# Reworking the Loops of a Nanobody Against a Dehydrogenase-Family Protein

The target was a UDP-glucose/GDP-mannose dehydrogenase family protein from Chloroflexota; the sequence shown may be one domain of it. Enzymes of this family oxidize nucleotide sugars.

Target sequence: MEINNIRRGMAVEQAKSLLGSEDLSGKVIGLLGLSFKPNTDDMRDAPSVTIANLLIKSGASVRAYDPIAMDEAANLLPDVKMVKSPYIMAEGCDLLMVITEWNEFRQLDLTRIKEAMNKPVLYDGRNIYDPDKMAEIGFNYRGVGRGYNGR

The binder was a nanobody of 125 residues, a single antibody domain that contacts its target mainly through three loops, CDR1, CDR2 and CDR3.

Starting design: QVQLVESGGGSVQAGGSLRLSCVASGDISRILVMGWFRQAPGKEREGVAALYRRLRITYYADSVKGRFTVSLDNAKNTVYLQMNSLKPEDTALYYCAARDIPDTDLDDASDFDYWGQGTQVTVSA

The predicted pose of the binder on its target:
Amino acid sequence: MEINNIRRGMAVEQAKSLLGSEDLSGKVIGLLGLSFKPNTDDMRDAPSVTIANLLIKSGASVRAYDPIAMDEAANLLPDVKMVKSPYIMAEGCDLLMVITEWNEFRQLDLTRIKEAMNKPVLYDGRNIYDPDKMAEIGFNYRGVGRGYNGR
Amino acid sequence: QVQLVESGGGSVQAGGSLRLSCVASGDISRILVMGWFRQAPGKEREGVAALYRRLRITYYADSVKGRFTVSLDNAKNTVYLQMNSLKPEDTALYYCAARDIPDTDLDDASDFDYWGQGTQVTVSA
Repeated sequence: MEINNIRRGMAVEQAKSLLGSEDLSGKVIGLLGLSFKPNTDDMRDAPSVTIANLLIKSGASVRAYDPIAMDEAANLLPDVKMVKSPYIMAEGCDLLMVITEWNEFRQLDLTRIKEAMNKPVLYDGRNIYDPDKMAEIGFNYRGVGRGYNGR
Repeated sequence: QVQLVESGGGSVQAGGSLRLSCVASGDISRILVMGWFRQAPGKEREGVAALYRRLRITYYADSVKGRFTVSLDNAKNTVYLQMNSLKPEDTALYYCAARDIPDTDLDDASDFDYWGQGTQVTVSA
């Protein structure tokens, strides 16, 4: 329990670090994934619930896309805007956070995601992307247990 | 405080063309979608065409597909509606609209927070 809360808090601290502020008012953050694991709608102990609530408490507007779990998650996260397309969800976002390692996310057109975002900043909580490739596309990219994007 | 100002309405004969423009001003940094709605006499307001400002994903009502083109100049904060092959049933008051939410449905007027005053398009037989 405490270790899981530390990891969820660390994701929020990484979001604040990437956005350069403790106060996230006026920031729009998109979550890629909501369920505990890919290929399920299981929300039990899902880190997305804790992370989204902490981001909202810090002042952020939070959106989410999950291939399967959005209906289940909506009851747990009434203040999160569920968006049925990851590309539309990304429109105008200041940060994307990968929460669940869905295979669909590995296949996203990341150039198109970058073009949709206000600034191309991505925290990869599941390390599903190659840091060198993300830097090449032009993302400010950070993975779990990794340094800053290309620097 | 977003202001939308339409121009380009007028009267034309069936088969003709018009181009509507809408300039957005004010606090527009958070606007995600811009587009056009219309209301004919005795009818409910309907979505005509819209697009996402960055992704350029477009919506067109079935009745205008192939005839109307929505486009956007972000440097001028201006959305356009090119209307070709106009028909009498296109006669309506055309409204520019904008919103700051990322809903996938672009034709739902209740999702749009910002509206112009409208510009009349009249198409004679």

Residues are numbered sequentially along each chain, not by an antibody numbering scheme. Every complex described here was modelled by computer, and each verdict on binding was calculated from those models; nothing was measured.

In the starting model, CDR2 lay across the target's Tyr87, Ile88 and Glu91. The binder's Leu55 sat at the center of this contact, with Tyr52, Arg54 and Ile57 around it. CDR1 contributed Leu32, which rested against target Glu91. In CDR3, Pro102 nestled among target Arg63, Lys81, Val83 and Ile88, Asp103 formed a salt bridge with target Lys81, and Thr104 touched target Ile88. The surface was therefore mixed: a greasy patch around Ile88, acids at Glu91 and Asp94, and lysines at 81 and 84.

Each variant below was built on the running best, the most favorable design up to that point.

## 1. Leu32Ala and Leu55Ser

The first variant carried two swaps, one in CDR1 and one in CDR2. Leu32 had packed on target Glu91. Leu55 had packed on target Tyr87, Ile88, Glu91, Arg112 and Ala116, and its backbone had hydrogen-bonded to Glu91.

The pair was disfavored by the calculation, and the starting design remained the running best. The model no longer placed either new residue with confidence. Both swaps removed greasy bulk, which probably cost packing, but the two effects cannot be separated.

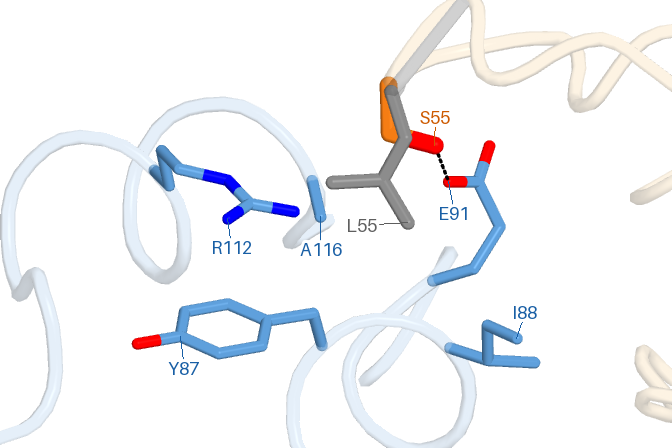
Leu55Ser, with the old side chain in gray, the new one in orange and target residues Tyr87, Ile88, Glu91, Arg112 and Ala116 in blue. Only one of the repeated predictions is pictured each time, with dashes for its possible hydrogen bonds; the text counts only contacts that most of the models share.

## 2. Arg54Ser and Pro102Thr

Here the swaps fell in CDR2 and CDR3. Arg54 had packed on target Glu91 and Ala116, hydrogen-bonded to Asn118, and made a backbone hydrogen bond to Glu91. Pro102 had packed on target Arg63, Lys81, Val83 and Ile88.

Predicted affinity was far lower, and the running best stood. No reliable placement came out of the model. Serine is shorter than arginine and carries no charge to offer Glu91, a likely part of the loss, though the share due to Pro102Thr is unknown.

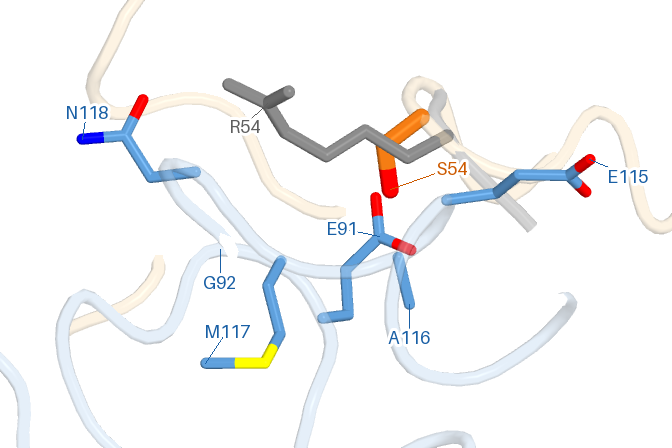
Arg54Ser laid onto the earlier design's pose, with target residues Glu91, Gly92, Glu115, Ala116, Met117 and Asn118.

## 3. Ile101Val

This variant made a single swap in CDR3. Ile101 had no steady contact with the target, although its neighbors Pro102 and Asp103 did.

The variant was predicted to bind more tightly than the starting design, and Val101 was carried forward in a new running best. The new side chain only grazed target Lys81. So light a touch does not explain the gain; the slightly smaller residue may have let the loop settle better.

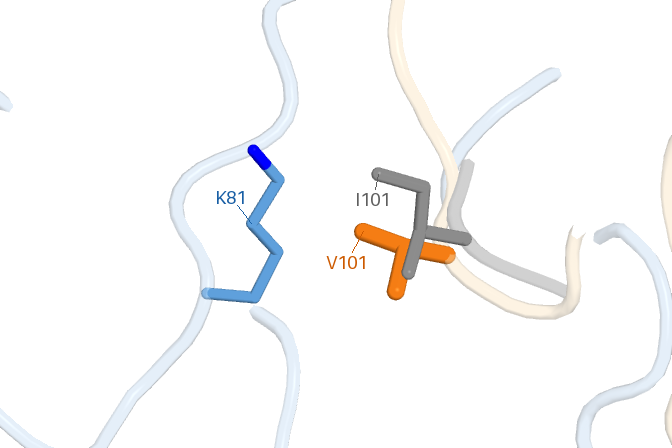
Ile101Val, with target residue Lys81.

## 4. Arg30Glu and Tyr52Glu

Both swaps introduced an acid, one in CDR1 and one in CDR2. Arg30 had no steady contact in the running best, while Tyr52 packed on target Ile88 and Glu91.

The calculation disfavored this pair strongly, and the running best was kept. Neither glutamate could be placed with confidence. A likely reason is charge: Glu52 would put a negative group where the target already presents Glu91, and would give up an aromatic ring as well.

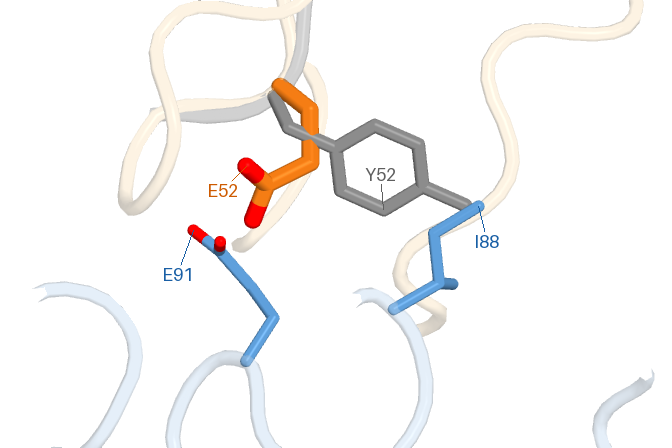
Tyr52Glu laid onto the earlier design's pose, with target residues Ile88 and Glu91.

## 5. Pro102Tyr

Pro102, in CDR3, was swapped alone. In the running best it packed on target Arg63, Lys81 and Val83.

The swap was computed to be highly unfavorable, and proline stayed. The model lost its confident arrangement. Since this was the only change, the loss belongs to position 102. Tyrosine is much larger than proline and was probably too bulky for the space.

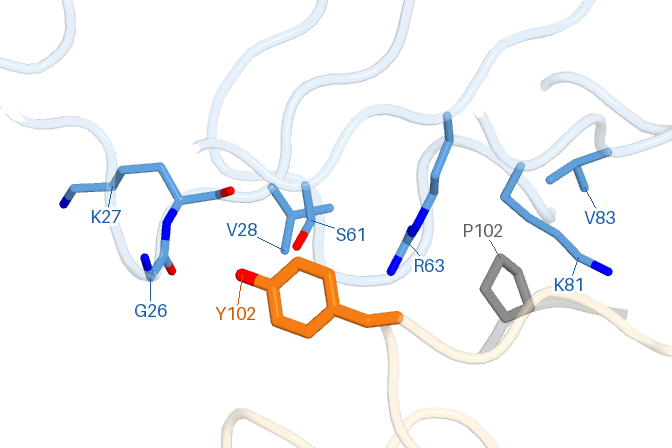
Pro102Tyr laid onto the earlier design's pose, with target residues Gly26, Lys27, Val28, Ser61, Arg63, Lys81 and Val83.

## 6. Leu32Ser

This variant returned to CDR1 with one swap. Leu32 still packed on target Glu91.

Predicted affinity was essentially unchanged, so the running best kept its leucine. Ser32 made only glancing contact with target Arg63 and Glu91. Around it, Arg54 gained a salt bridge with Glu91, and Pro102 shifted from Lys81 toward Ile88 and Glu91, while Tyr52 and Leu55 lost their packing on Glu91. These gains and losses may roughly have cancelled.

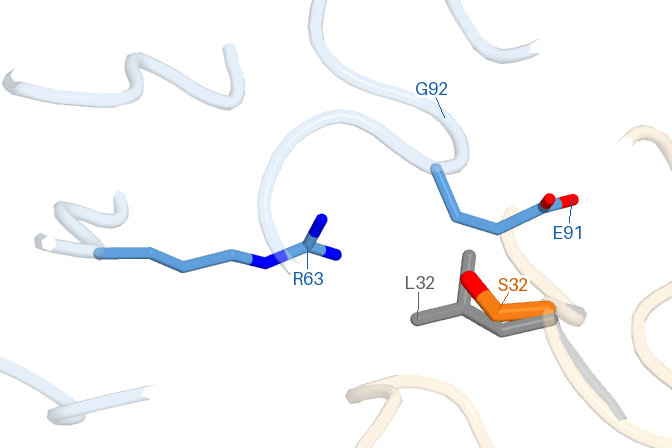
Leu32Ser, with target residues Arg63, Glu91 and Gly92.

## 7. Leu32Tyr and Asp100Arg

The next variant placed an aromatic residue in CDR1 and reversed a charge in CDR3. Leu32 packed on target Glu91; Asp100 had no steady target contact.

The combination was predicted to bind far more weakly, and the running best was unchanged. Neither new residue was confidently placed, so the contacts cannot show which swap did the harm. The added bulk of tyrosine is one possibility.

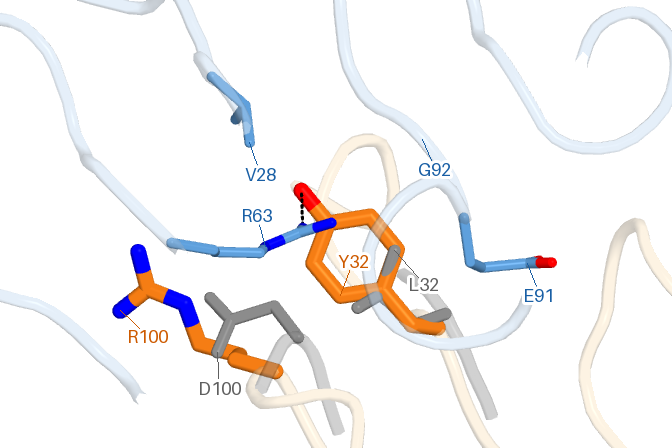
Leu32Tyr and Asp100Arg, with target residues Val28, Arg63, Glu91 and Gly92.

## 8. Leu32Ser and Thr104Asp

The serine swap at position 32 appeared again, now joined by an acid in CDR3. Leu32 packed on target Glu91, and Thr104 only skimmed target Lys84 and Ile88.

This pair was favored by the calculation, and both swaps entered the running best. Asp104 packed on target Lys84, and its side chain hydrogen-bonded to the backbone of Lys84 and Ser85. Ser32 again made slight contact, and Arg54 again paired with Glu91. Because Leu32Ser alone had changed little in the same background, the gain probably depended on Asp104, whose negative charge suits a site beside a lysine.

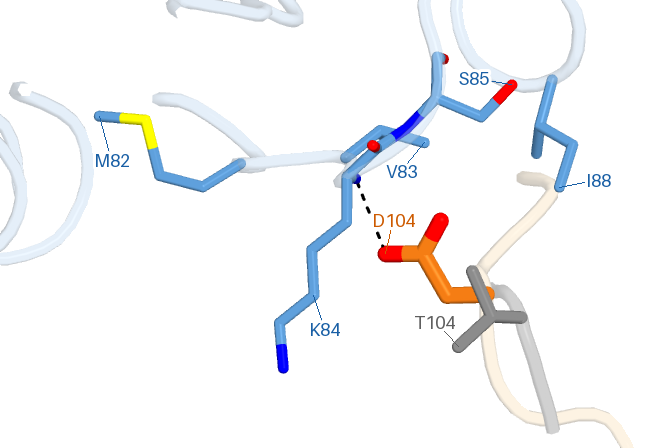
Thr104Asp, with target residues Met82, Val83, Lys84, Ser85 and Ile88.

## 9. Ile57Leu and Asp100Arg

One swap in CDR2 was combined with one in CDR3. Ile57 lightly touched target Arg112, and Asp100 lightly touched target Arg63.

The variant was computed to be favorable, and Leu57 and Arg100 both joined the running best. Their own contacts stayed as faint as before. Elsewhere, Arg54 exchanged its salt bridge with Glu91 for a hydrogen bond to Asn118. None of this accounts for the improvement, especially as Arg100 sits near another positive residue, and the pair leaves the credit undivided.

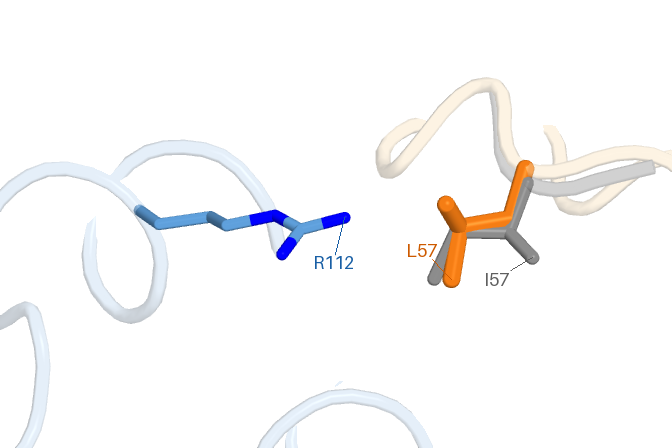
Ile57Leu, with target residue Arg112.

## 10. Leu55Phe and Pro102Arg

Two larger side chains were introduced together. Leu55 packed on target Tyr87, Ile88 and Ala116, with its backbone hydrogen-bonded to Glu91. Pro102 packed on target Arg63, Ile88 and Glu91.

Predicted affinity dropped sharply, and the running best was retained. The model gave no dependable position for either residue. Extra size at both sites probably crowded the interface, but the swaps were not tested apart.

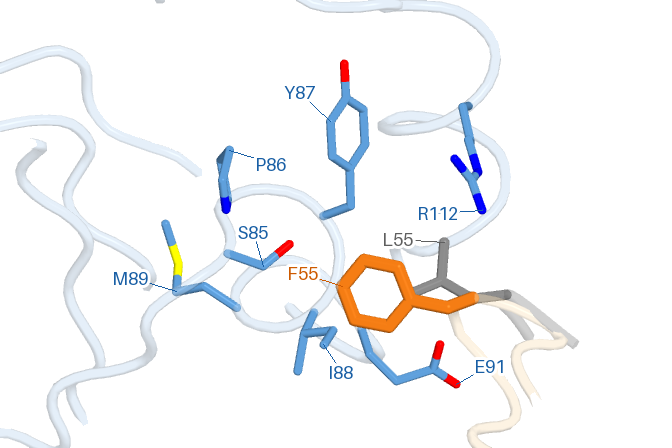
Leu55Phe laid onto the earlier design's pose, with target residues Ser85, Pro86, Tyr87, Ile88, Met89, Glu91 and Arg112.

## 11. Ser32Ile and Leu57Ile

This variant put a greasy residue back at position 32 and restored the original isoleucine at 57. Ser32 only brushed target Glu91, and Leu57 did the same to target Arg112.

The pair was disfavored, and the running best held. Yet Ile32 now packed on Glu91, Ile57 packed on Ile88, and Tyr52 regained Glu91. Against that, Pro102 lost its packing on Glu91 and Asp103 its packing on Lys81. The weakened CDR3 contacts may have outweighed the new ones.

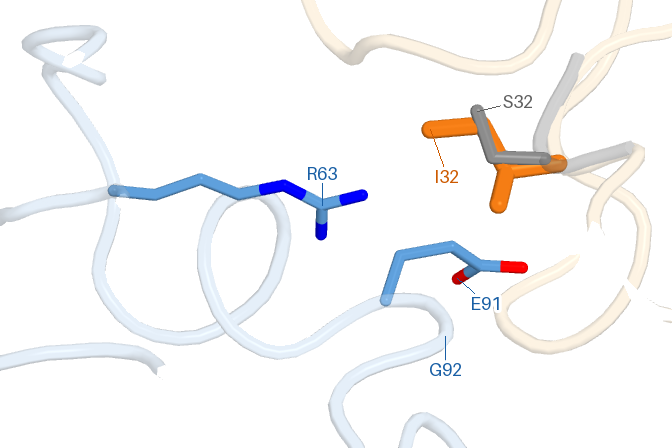
Ser32Ile, with target residues Arg63, Glu91 and Gly92.

## 12. Leu55Ser and Leu57Ile

Serine was tried again at position 55, this time with isoleucine at 57. Leu55 packed on target Tyr87, Ile88 and Ala116 and held its backbone hydrogen bond to Glu91; Leu57 lightly touched Arg112.

The calculation judged this variant much less favorable, and neither swap was kept. Ser55 retained the backbone bond, added a side-chain hydrogen bond to Glu91 and still packed on Ala116, but it lost Tyr87 and Ile88. Ile57 touched Arg112 as lightly as leucine had. The likeliest cost was the lost greasy packing, which one more polar contact did not repay.

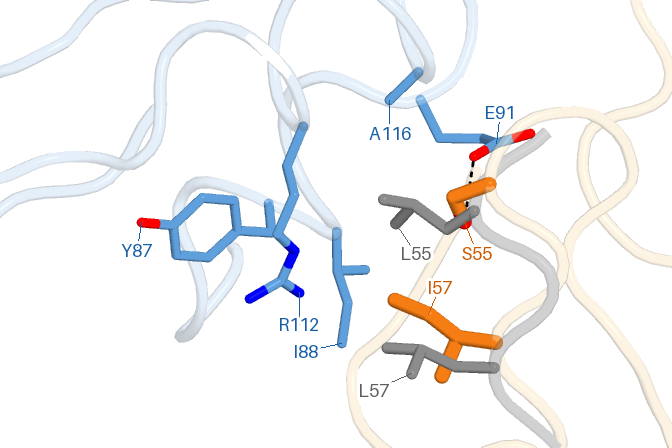
Leu55Ser and Leu57Ile, with target residues Tyr87, Ile88, Glu91, Arg112 and Ala116.

## 13. Arg30Glu

The charge reversal at CDR1 position 30 was now tested alone. In the current running best, Arg30 had become a real contact: its side chain hydrogen-bonded to the backbone of target Gly26 and Gly92 and formed a salt bridge with target Asp94.

The variant was predicted to bind more weakly, and arginine remained. Glu30 made no steady contact. With nothing else altered, the loss can be assigned to this position, most likely because an acid cannot pair with Asp94.

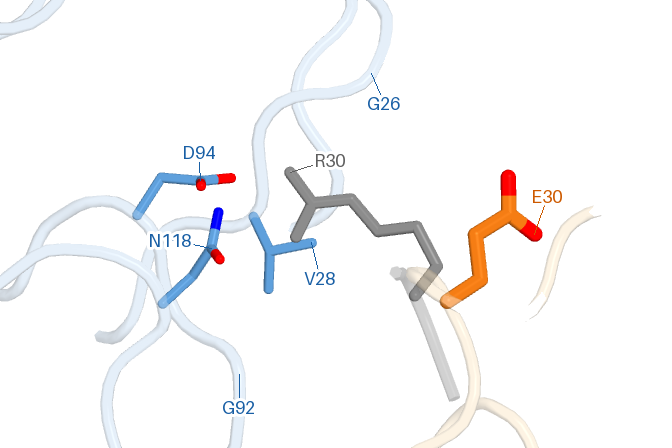
Arg30Glu, with target residues Gly26, Val28, Gly92, Asp94 and Asn118.

## 14. Leu55Ile and Asp104Thr

A close relative replaced Leu55, and the original threonine returned at 104. Leu55 packed on target Tyr87, Ile88 and Ala116, with its backbone bond to Glu91. Asp104 packed on target Val83 and Lys84, and its side chain hydrogen-bonded to the backbone of Lys84 and Ser85.

Predicted affinity was lower, and the running best did not change. Ile55 kept the backbone bond and Ala116 but not Tyr87 or Ile88. Thr104 packed on Lys84 and Ile88 without the hydrogen bonds. Lost packing and lost polar contacts could both have contributed.

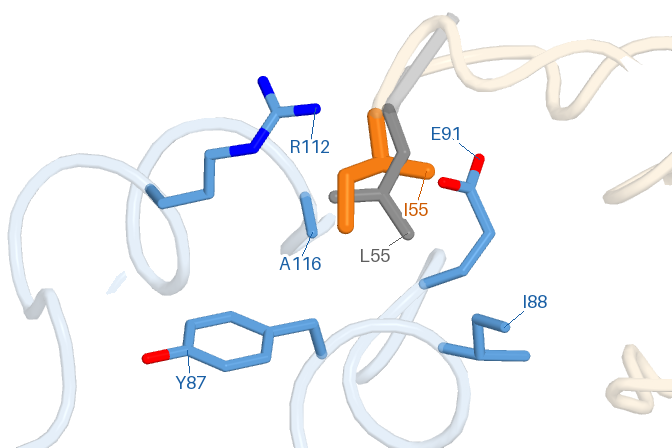
Leu55Ile, with target residues Tyr87, Ile88, Glu91, Arg112 and Ala116.

## 15. Arg30Thr and Asp104Leu

Two charged residues gave way to uncharged ones. Arg30 held Gly26, Gly92 and Asp94 of the target, while Asp104 held Val83, Lys84 and Ser85.

The pair was computed to be unfavorable, and both charged residues stayed. Thr30 made no steady contact. Leu104 packed on Lys84 and Ile88 but could not hydrogen-bond through its side chain. Arg54 recovered a salt bridge with Glu91, evidently too little to offset the polar contacts lost.

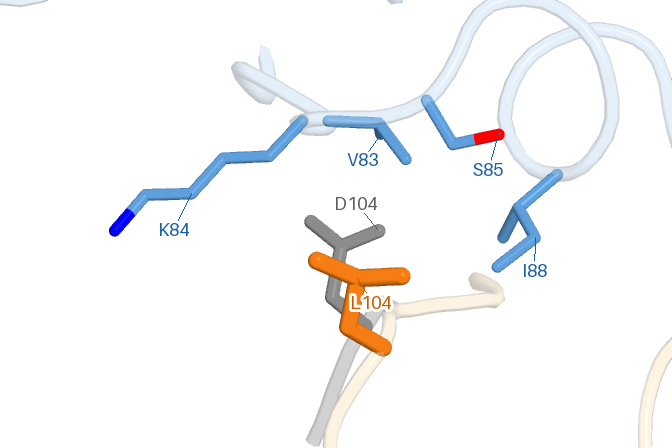
Asp104Leu, with target residues Val83, Lys84, Ser85 and Ile88.

## 16. Leu55Ile and Asp103Glu

The last variant made two conservative swaps. Leu55 had its usual contacts with target Tyr87, Ile88, Ala116 and Glu91, and Asp103 packed on and formed a salt bridge with target Lys81.

Even so, it was predicted to bind far more weakly, and neither swap was adopted. Ile55 lost Tyr87 but kept the rest, and Glu103 preserved both contacts with Lys81. The visible changes are too small to explain so large a drop.

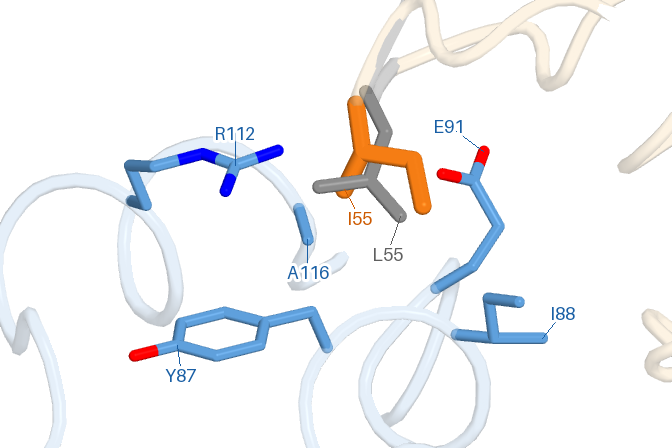
Leu55Ile, with target residues Tyr87, Ile88, Glu91, Arg112 and Ala116.

## The final design

The overall best was the ninth variant. It differed from the starting design by Leu32Ser, Ile57Leu, Asp100Arg, Ile101Val and Thr104Asp. Its predicted affinity was far higher than the starting design's, and its modelled interface was confident.

Final design: QVQLVESGGGSVQAGGSLRLSCVASGDISRISVMGWFRQAPGKEREGVAALYRRLRLTYYADSVKGRFTVSLDNAKNTVYLQMNSLKPEDTALYYCAARRVPDDDLDDASDFDYWGQGTQVTVSA

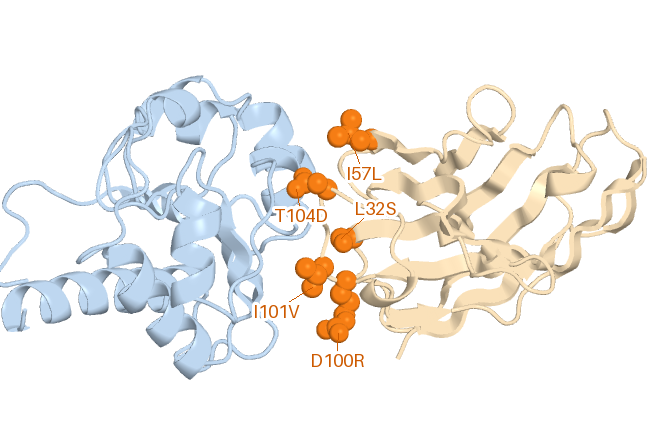
The whole final complex, with the target in pale blue, the binder in pale orange and the side chains that differ from the start as orange spheres.

## What this target wants from a binder

The predictions favored a greasy center flanked by well-placed charges. At position 55, leucine suited the patch formed by Tyr87, Ile88 and Ala116; serine, phenylalanine and isoleucine all fared worse, though always alongside another swap. At 102, compact proline was preferred. Tyrosine alone was costly there, and threonine and arginine failed in company.

Charge mattered at the edges. Arginine at 30 suited Asp94, and glutamate alone was worse. Aspartate at 104 suited Lys84 and Ser85, a preference supported by the near-neutral result of Leu32Ser alone. Arg54 and Tyr52 probably deserve keeping, but each was replaced only once, with a partner. Asp103 paired with Lys81; whether glutamate could serve there remains open.

Position 32 tolerated serine as well as leucine, while valine was favored at 101. Leu57 and Arg100 helped as a pair, for reasons the contacts do not reveal.

The predictions therefore advise against acids facing Glu91 or Asp94, bulk at 102, and trading the greasy contacts of Leu55 for polar ones.